The target was a DUF4286 domain-containing protein from Xanthomonadaceae.

Target sequence: MSAHCAGGVVYEVTLDLDGAIADEYLQWLRAHIAEICALPGFLGADLHETLEPSAPDGRIGLCVQYRLRDRAALEDYLREHAPRLRADGMARFGGRFNASRRVLRTLPR

Starting binder sequence: MKLYKFKFDNGFTLYFEVEKDGKKLQIYIVRTEDGKYYVAIPLDDYGPEISFRFKNKEEALKFVKKIIEKFR

Modelled complex:
Amino acid sequence: MSAHCAGGVVYEVTLDLDGAIADEYLQWLRAHIAEICALPGFLGADLHETLEPSAPDGRIGLCVQYRLRDRAALEDYLREHAPRLRADGMARFGGRFNASRRVLRTLPR
Amino acid sequence: MKLYKFKFDNGFTLYFEVEKDGKKLQIYIVRTEDGKYYVAIPLDDYGPEISFRFKNKEEALKFVKKIIEKFR
């Protein structure tokens, strides 16, 4: 008997990768997700491959959905941590991936 | 203006953050592990980024200095 947490948010990162880096990127990404989920206010994350729209030949789509306690926790992350964590991905894989992001509120059931 | 250097195994990023009139400019100068340089400028906290490629750090820095000057 679990109720949905009012005010909880999902921070969604959609990734479009050059397929040539996919194995190396995923290995790094799993460690990256674990680091982020250890930060204050993060409740967990799910990593998905994007099935639709399908990626063009030679590309791979991924999607990470981080669950956070509330929007304030996300704002703290964006201010205190995101530049360093984004810089890591850019230094390793810059030019061979794209990221886009949105923020969702989890509605009660 | 805030300036950070983030160092990684085979690369680094210089991160610049400038605020004016409630607006924030974020700029990354990235040296990737294969030795190339690019500048990434996110449109906001959520992306997307526009990016520019450079032969070396000095050219990337010159470009970024011009952007910061015009933003201020």

All structures and effects on binding described here were computed rather than measured.

Relative to the starting binder, which served as the first baseline, replacement of Glu49 to Asp was predicted to weaken the association with the target. From a binder loop, Glu49 had formed a salt bridge with target Arg101 and rested against target Met90. Aspartate kept the charge but lost the bridge and only grazed the methionine, suggesting that it was too short in this setting. Binder Tyr38 also lost its hydrogen bond to that methionine's backbone.

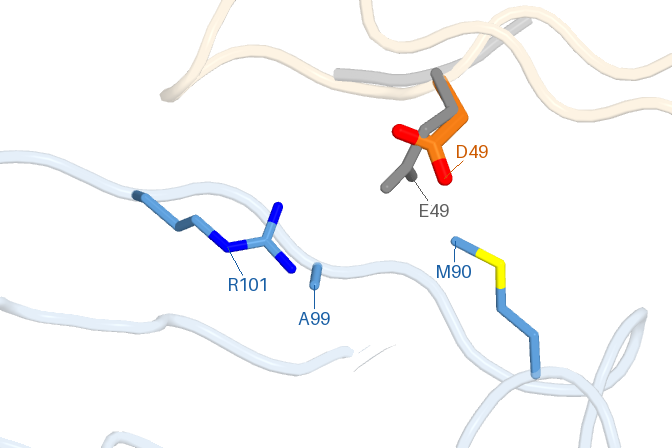
Glu49 to Asp, with the old side chain in gray, the new one in orange and target Met90, Ala99 and Arg101 in blue. Dashes in these pictures mark polar contacts in a single prediction; some don't hold up in repeat predictions, and the text doesn't count them.

With Asp34 to Glu, the binder was predicted to hold the target about as tightly as the baseline did. This loop position had made no stable contact, and the longer glutamate reached target Arg96 to form a salt bridge. The added contact brought no evident benefit, and the baseline was retained.

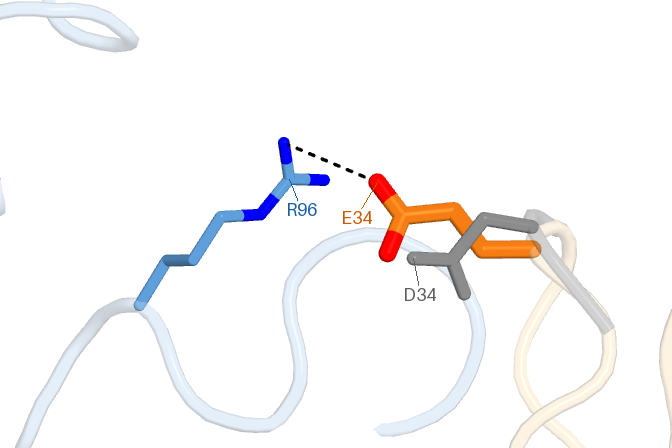
Asp34 to Glu beside target Arg96.

When Asp34 to Glu, Pro42 to Gln and Glu49 to Asp were combined, predicted engagement of the target intensified. Gln42, on the binder's fourth strand, made a hydrogen bond to target Arg86 that a proline side chain could not offer. Binder Glu34 paired with target Arg96, and Asp49 now bridged to target Arg101, although binder Tyr46 lost its contacts with that arginine. Neither acidic replacement had helped alone and the glutamine was not tested separately, so the gain could be assigned only to the combination, which became the baseline.

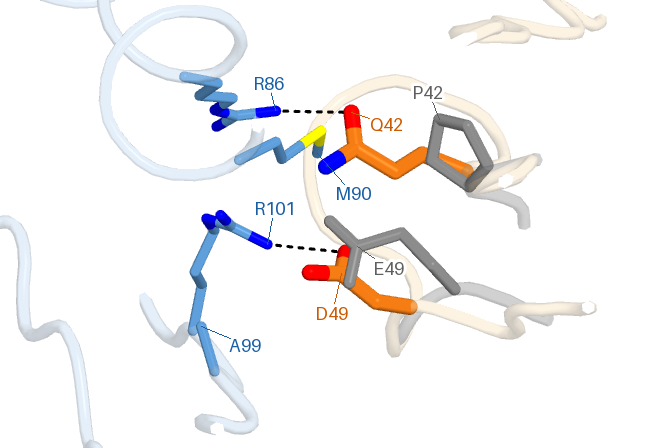
Glu49 to Asp and Pro42 to Gln with target Arg86, Met90, Ala99 and Arg101.

Relative to this new baseline, Tyr28 to Gln weakened the modelled association. The tyrosine, on the binder's third strand, had lain across Pro83, Arg86, Ala87 and Met90 of a target helix, whereas glutamine merely brushed the last three. A smaller, polar side chain probably covered this largely nonpolar surface less well than an aromatic ring.

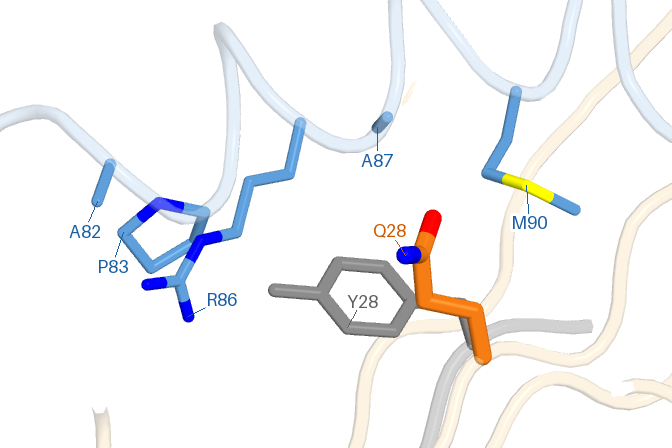
Tyr28 to Gln with target Pro83, Arg86, Ala87 and Met90.

The candidate carrying Asp45 to Leu, Tyr46 to Leu and Gly47 to Ala, all in one loop, was predicted to bind more loosely. Contacts at positions 45 and 47 were unchanged, while Leu46 still met target Tyr11, Leu78 and Val103 but no longer reached target Leu74. Poorer filling of this hydrophobic patch and the loss of glycine's flexibility were both plausible causes.

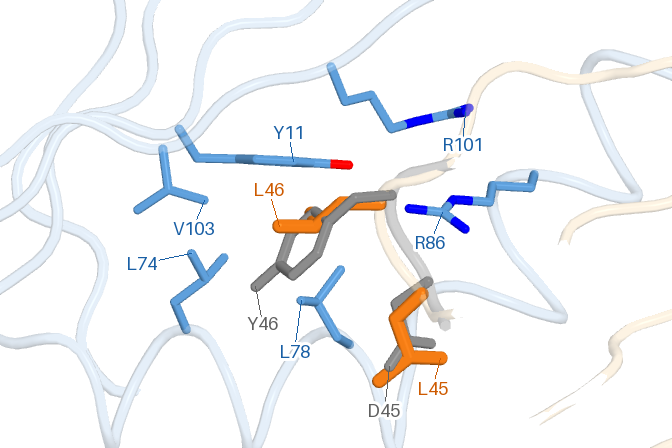
Tyr46 to Leu and Asp45 to Leu with target Tyr11, Leu74, Leu78, Arg86 and Val103.

With Phe6 to Tyr, Phe8 to Met and Asp49 to Gly, computed engagement waned. The two phenylalanines of the binder's first strand had together covered target Pro83, Arg84, Ala87, Asp88 and Ala91, and their successors touched only the first two. The salt bridge to target Arg101 and the hydrogen bond from binder Gln42 to target Arg86 also disappeared, so the losses were spread across the interface.

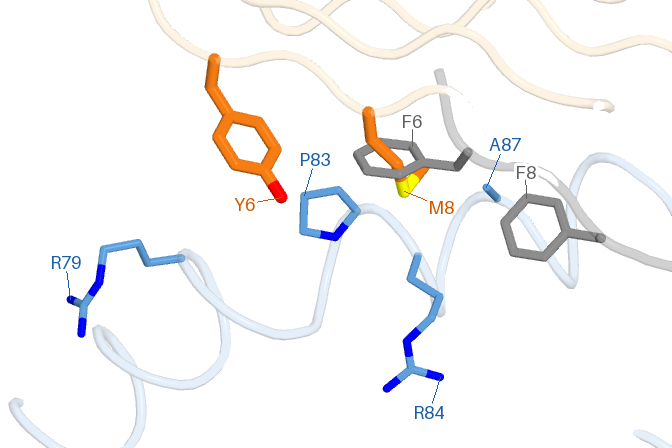
Phe8 to Met and Phe6 to Tyr with target Pro83, Arg84 and Ala87, the old binder laid onto the new pose.

Compared with the baseline, Phe8 to Ile, Glu33 to Phe and Asp49 to Pro together left the predicted association essentially unaltered. Isoleucine preserved the packing at position 8. Phe33, in a binder loop, lay against target Ala91 and Arg92 and made a backbone hydrogen bond to the former, while binder Asp9 paired with the latter. These gains may have offset the lost salt bridge to target Arg101 and the lost bond between binder Gln42 and target Arg86.

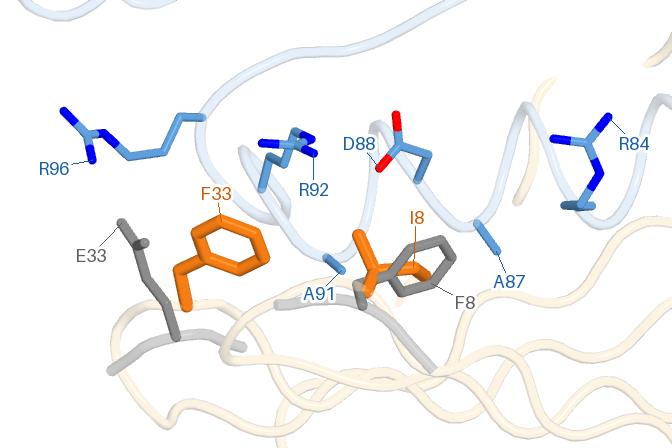
Phe8 to Ile and Glu33 to Phe with target Ala87, Asp88, Ala91 and Arg92.

As for Asn10 to Gly, the candidate was expected to bind much like the baseline. Neither residue at this loop position made lasting contact with the target, consistent with a side chain that contributed little to the interface.

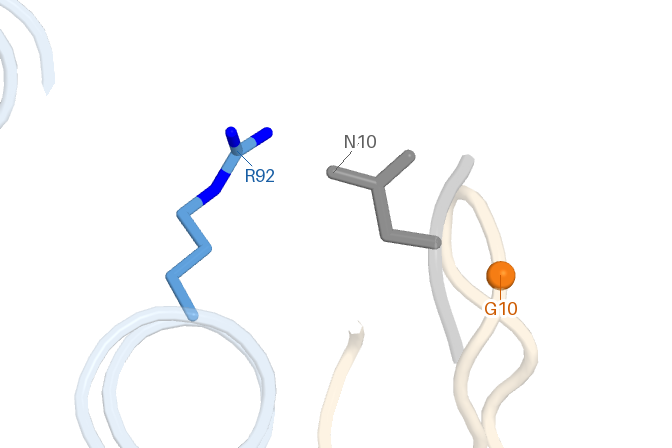
Asn10 to Gly with target Arg92.

For the candidate with Val30 to Met, Gln42 to Tyr and Asp49 to Trp, predicted engagement fell sharply. Val30, on the binder's third strand, had contacted target Met90 and Ala91, and the other two residues had held target Arg86 and Arg101. Three larger side chains may have crowded the interface, but the binder could not be placed reliably, so no new contacts could be interpreted.

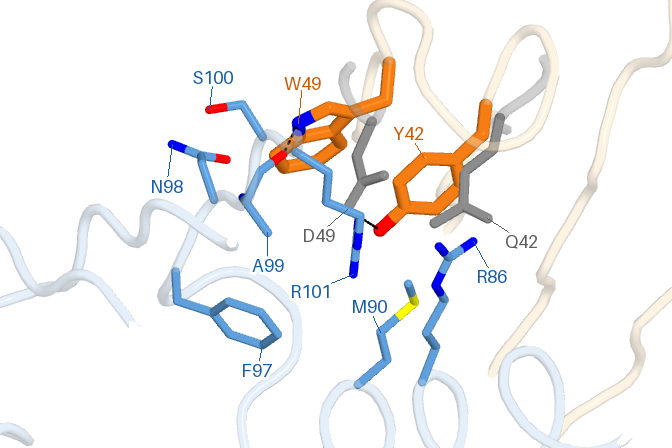
Asp49 to Trp and Gln42 to Tyr with target Arg86, Met90, Phe97 and Arg101.

Relative to the baseline, Tyr15 to His weakened the computed association. Both rings, on the binder's second strand, rested on target Pro83. Elsewhere, binder Tyr28 and Val30 lost contact with target Arg86 and Ala91, respectively, and binder Thr32 met target Gly94. The smaller, more polar ring may have changed how the strands sat on the helix.

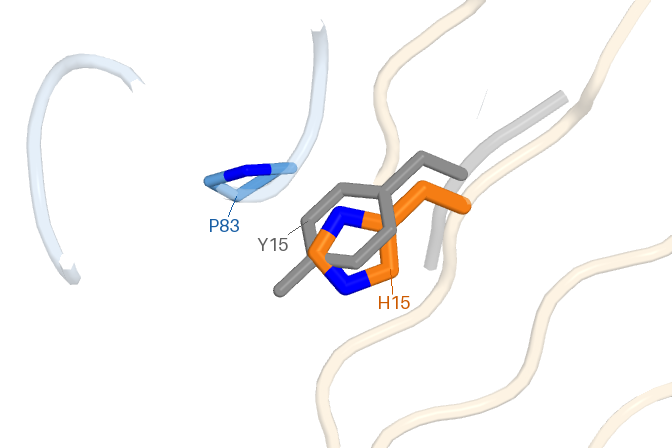
Tyr15 to His beside target Pro83.

With Thr13 to Ala, also on the second strand, the binder was predicted to bind more tightly. Threonine had pressed against target Ala87, whereas alanine scarcely reached it, and binder Tyr28 lost contact with target Arg86. The contacts did not explain the gain, although removing a branched, polar group may have eased the fit against the helix. Ala13 was carried into the baseline.

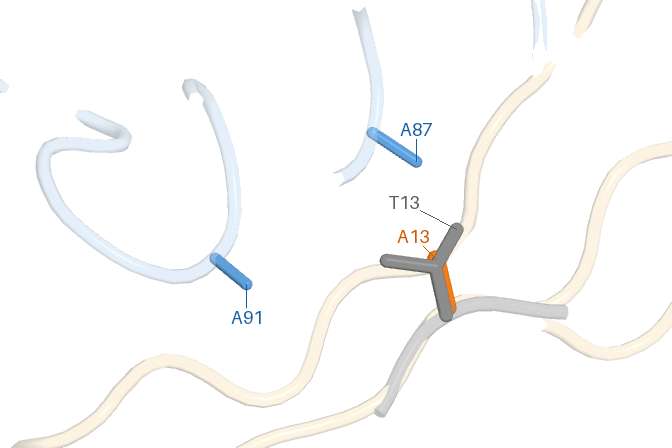
Thr13 to Ala with target Ala87 and Ala91.

Modelled engagement by the candidate bearing Phe8 to Arg, Tyr15 to Met and Asp45 to Val waned greatly. Binder Arg8 formed a salt bridge with target Asp88 but gave up the packing on target Ala87. Met15 stayed on target Pro83, and Val45 kept its backbone hydrogen bond to target Arg86 while losing target Leu78. The new charge pair apparently could not make up for the combined changes, which included removing two aromatic rings.

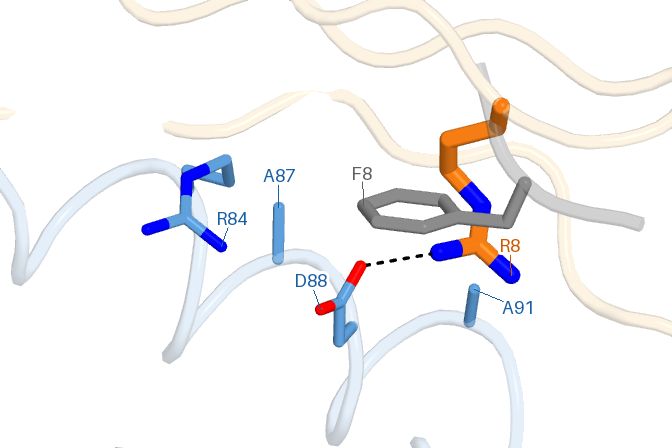
Phe8 to Arg with target Arg84, Ala87, Asp88 and Ala91.

Against the baseline, Glu33 to Val did not appreciably alter the predicted association. Valine removed a negative charge near target Glu24 and kept both the backbone hydrogen bond to target Ala91 and the contact with target Arg92. Any repulsion between the two glutamates therefore seemed minor.

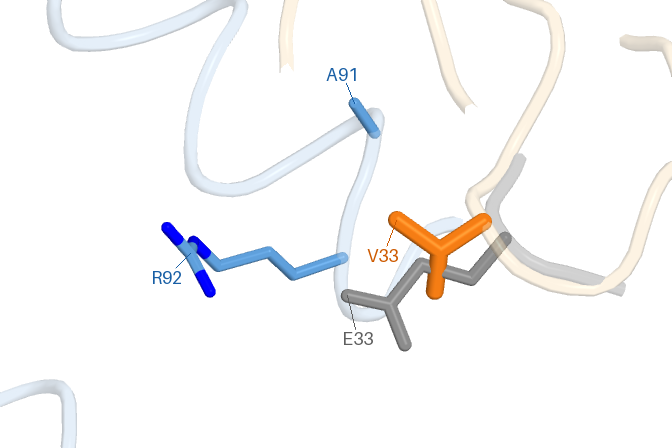
Glu33 to Val with target Ala91 and Arg92.

In the case of Asp9 to Pro, computed binding matched that of the baseline. This binder loop position had no persistent target contact before or after, and it appeared to tolerate the rigid proline. Binder Tyr46 regained a backbone hydrogen bond with target Arg101, without evident benefit.

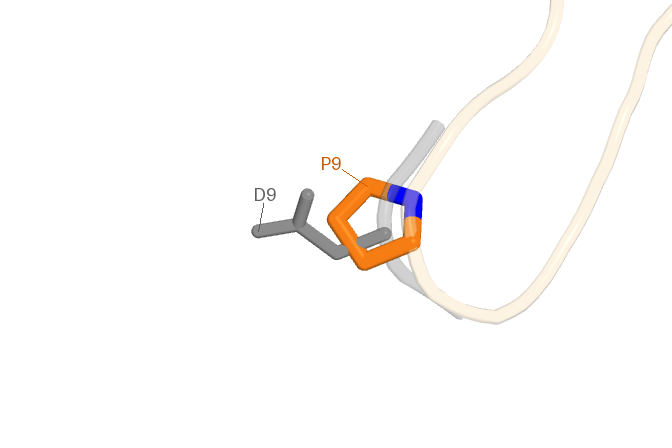
Asp9 to Pro, with no target residue near enough to be drawn.

With Phe6 to Tyr, Phe8 to Tyr and Tyr15 to Met, predicted engagement declined. Binder Tyr6 added contact with target Ala87, Tyr8 added a hydrogen bond to the backbone of target Asp88, and Met15 remained on target Pro83. These contacts did not account for the decline. Partly burying two hydroxyl groups, or losing the ring at position 15, may have carried a cost.

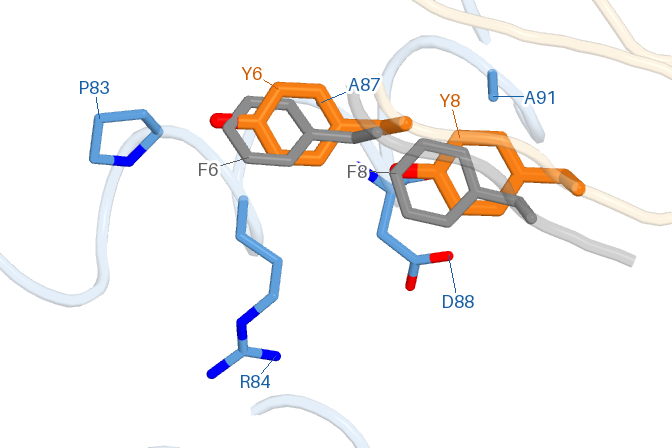
Phe8 to Tyr and Phe6 to Tyr with target Pro83, Arg84, Ala87, Asp88 and Ala91.

Relative to the baseline, Tyr38 to Ile, Asp49 to Glu and Glu58 to Lys greatly weakened the modelled association. Tyr38, on the binder's fourth strand, had covered target Gly94 and Gly95, whose exposed backbone can suit a flat ring, and isoleucine reached only the first. Binder Glu49 kept the bridge to target Arg101 and touched target Met90, but lost a backbone hydrogen bond that Asp49 made with target Ala99. Position 58, in the binder's helix, stayed out of contact. The three effects could not be separated.

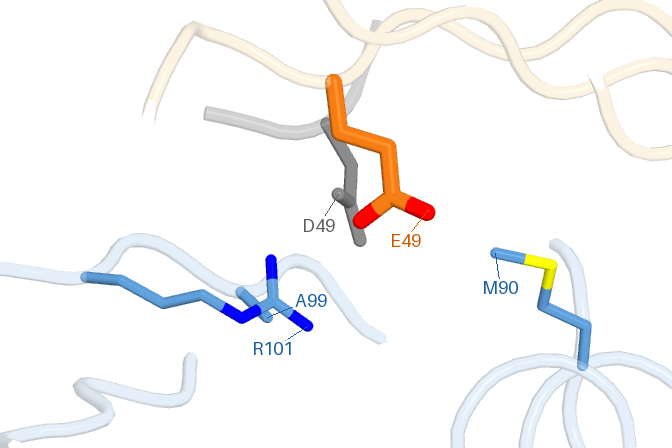
Asp49 to Glu with target Met90, Ala99 and Arg101.

The candidate combining Leu14 to Ile, Glu33 to Val and Ala40 to Val was predicted to bind more tightly. Val40, on the binder's fourth strand, presented a larger hydrophobic group to target Met90, while position 14, on the second strand, remained away from the target. Binder Phe6 gained contact with target Ala87. Val33 preserved its position's hold on target Ala91 and Arg92 and had been neutral alone, so the gain probably required at least one of the other replacements. All three entered the baseline.

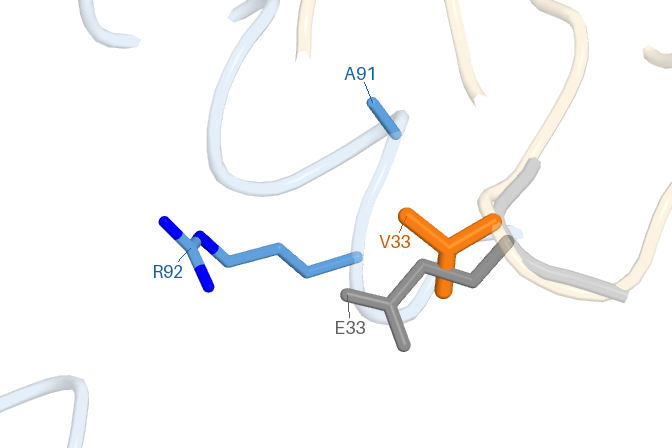
Glu33 to Val beside target Ala91 and Arg92.

Computed engagement by the Leu43 to Glu candidate persisted essentially unchanged. Neither side chain at this fourth-strand position made stable contact with the target, which probably explained why a charge was tolerated there.

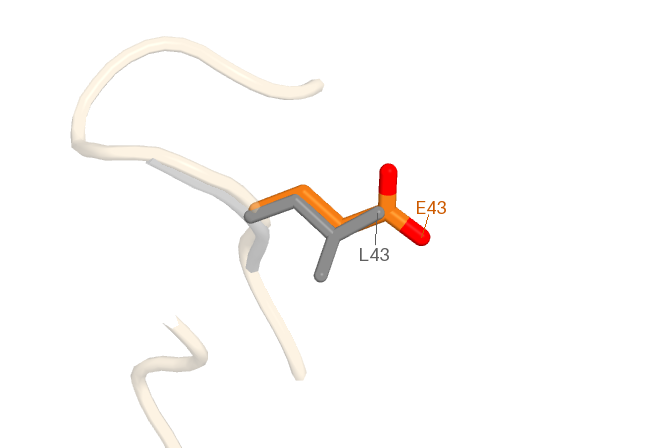
Leu43 to Glu, with no target residue near enough to be drawn.

Relative to the baseline, Val33 to Met left the predicted association about the same. Methionine retained the backbone hydrogen bond with target Ala91 and the packing against target Arg92, as glutamate, phenylalanine and valine could also do. Side-chain identity seemed to matter little here.

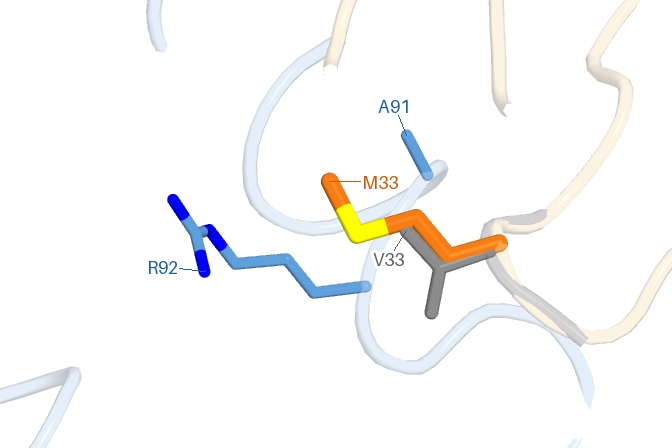
Val33 to Met with target Ala91 and Arg92.

The best design overall carried Thr13 to Ala, Leu14 to Ile, Glu33 to Val, Asp34 to Glu, Ala40 to Val, Pro42 to Gln and Glu49 to Asp. It was predicted to bind far better than the starting binder, through a confidently modelled interface.

Final binder sequence: MKLYKFKFDNGFAIYFEVEKDGKKLQIYIVRTVEGKYYVVIQLDDYGPDISFRFKNKEEALKFVKKIIEKFR

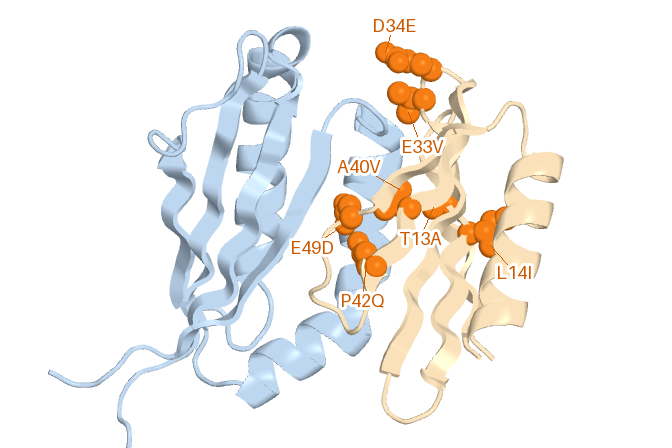
The final complex, with the target in pale blue, the binder in pale orange and side chains that differ from the start as orange spheres.

Taken together, the predictions favored a hydrophobic sheet laid over the target helix from Pro83 to Ala91. On the binder, this meant aromatic rings at positions 6, 8, 15 and 28, compact valines at 30 and 40, and a small alanine at 13. Single replacements supported Tyr15, Tyr28 and Ala13 directly, whereas the other preferences were inferred from combinations, one of which tolerated isoleucine at 8.

Around this core, the favored binder placed Tyr38 over target Gly94 and Gly95, and Tyr46 in the patch formed by target Tyr11, Leu74, Leu78 and Val103. Binder Glu34, Gln42 and Asp49, which helped as a set, supplied polar partners for target Arg96, Arg86 and Arg101, respectively. Binder positions 9, 10, 33 and 43 accepted the replacements tried. The predictions disfavored exchanging the interface tyrosines for smaller side chains and enlarging binder positions 30, 42 and 49 at once, and an extra salt bridge or hydrogen bond did not by itself ensure tighter predicted binding.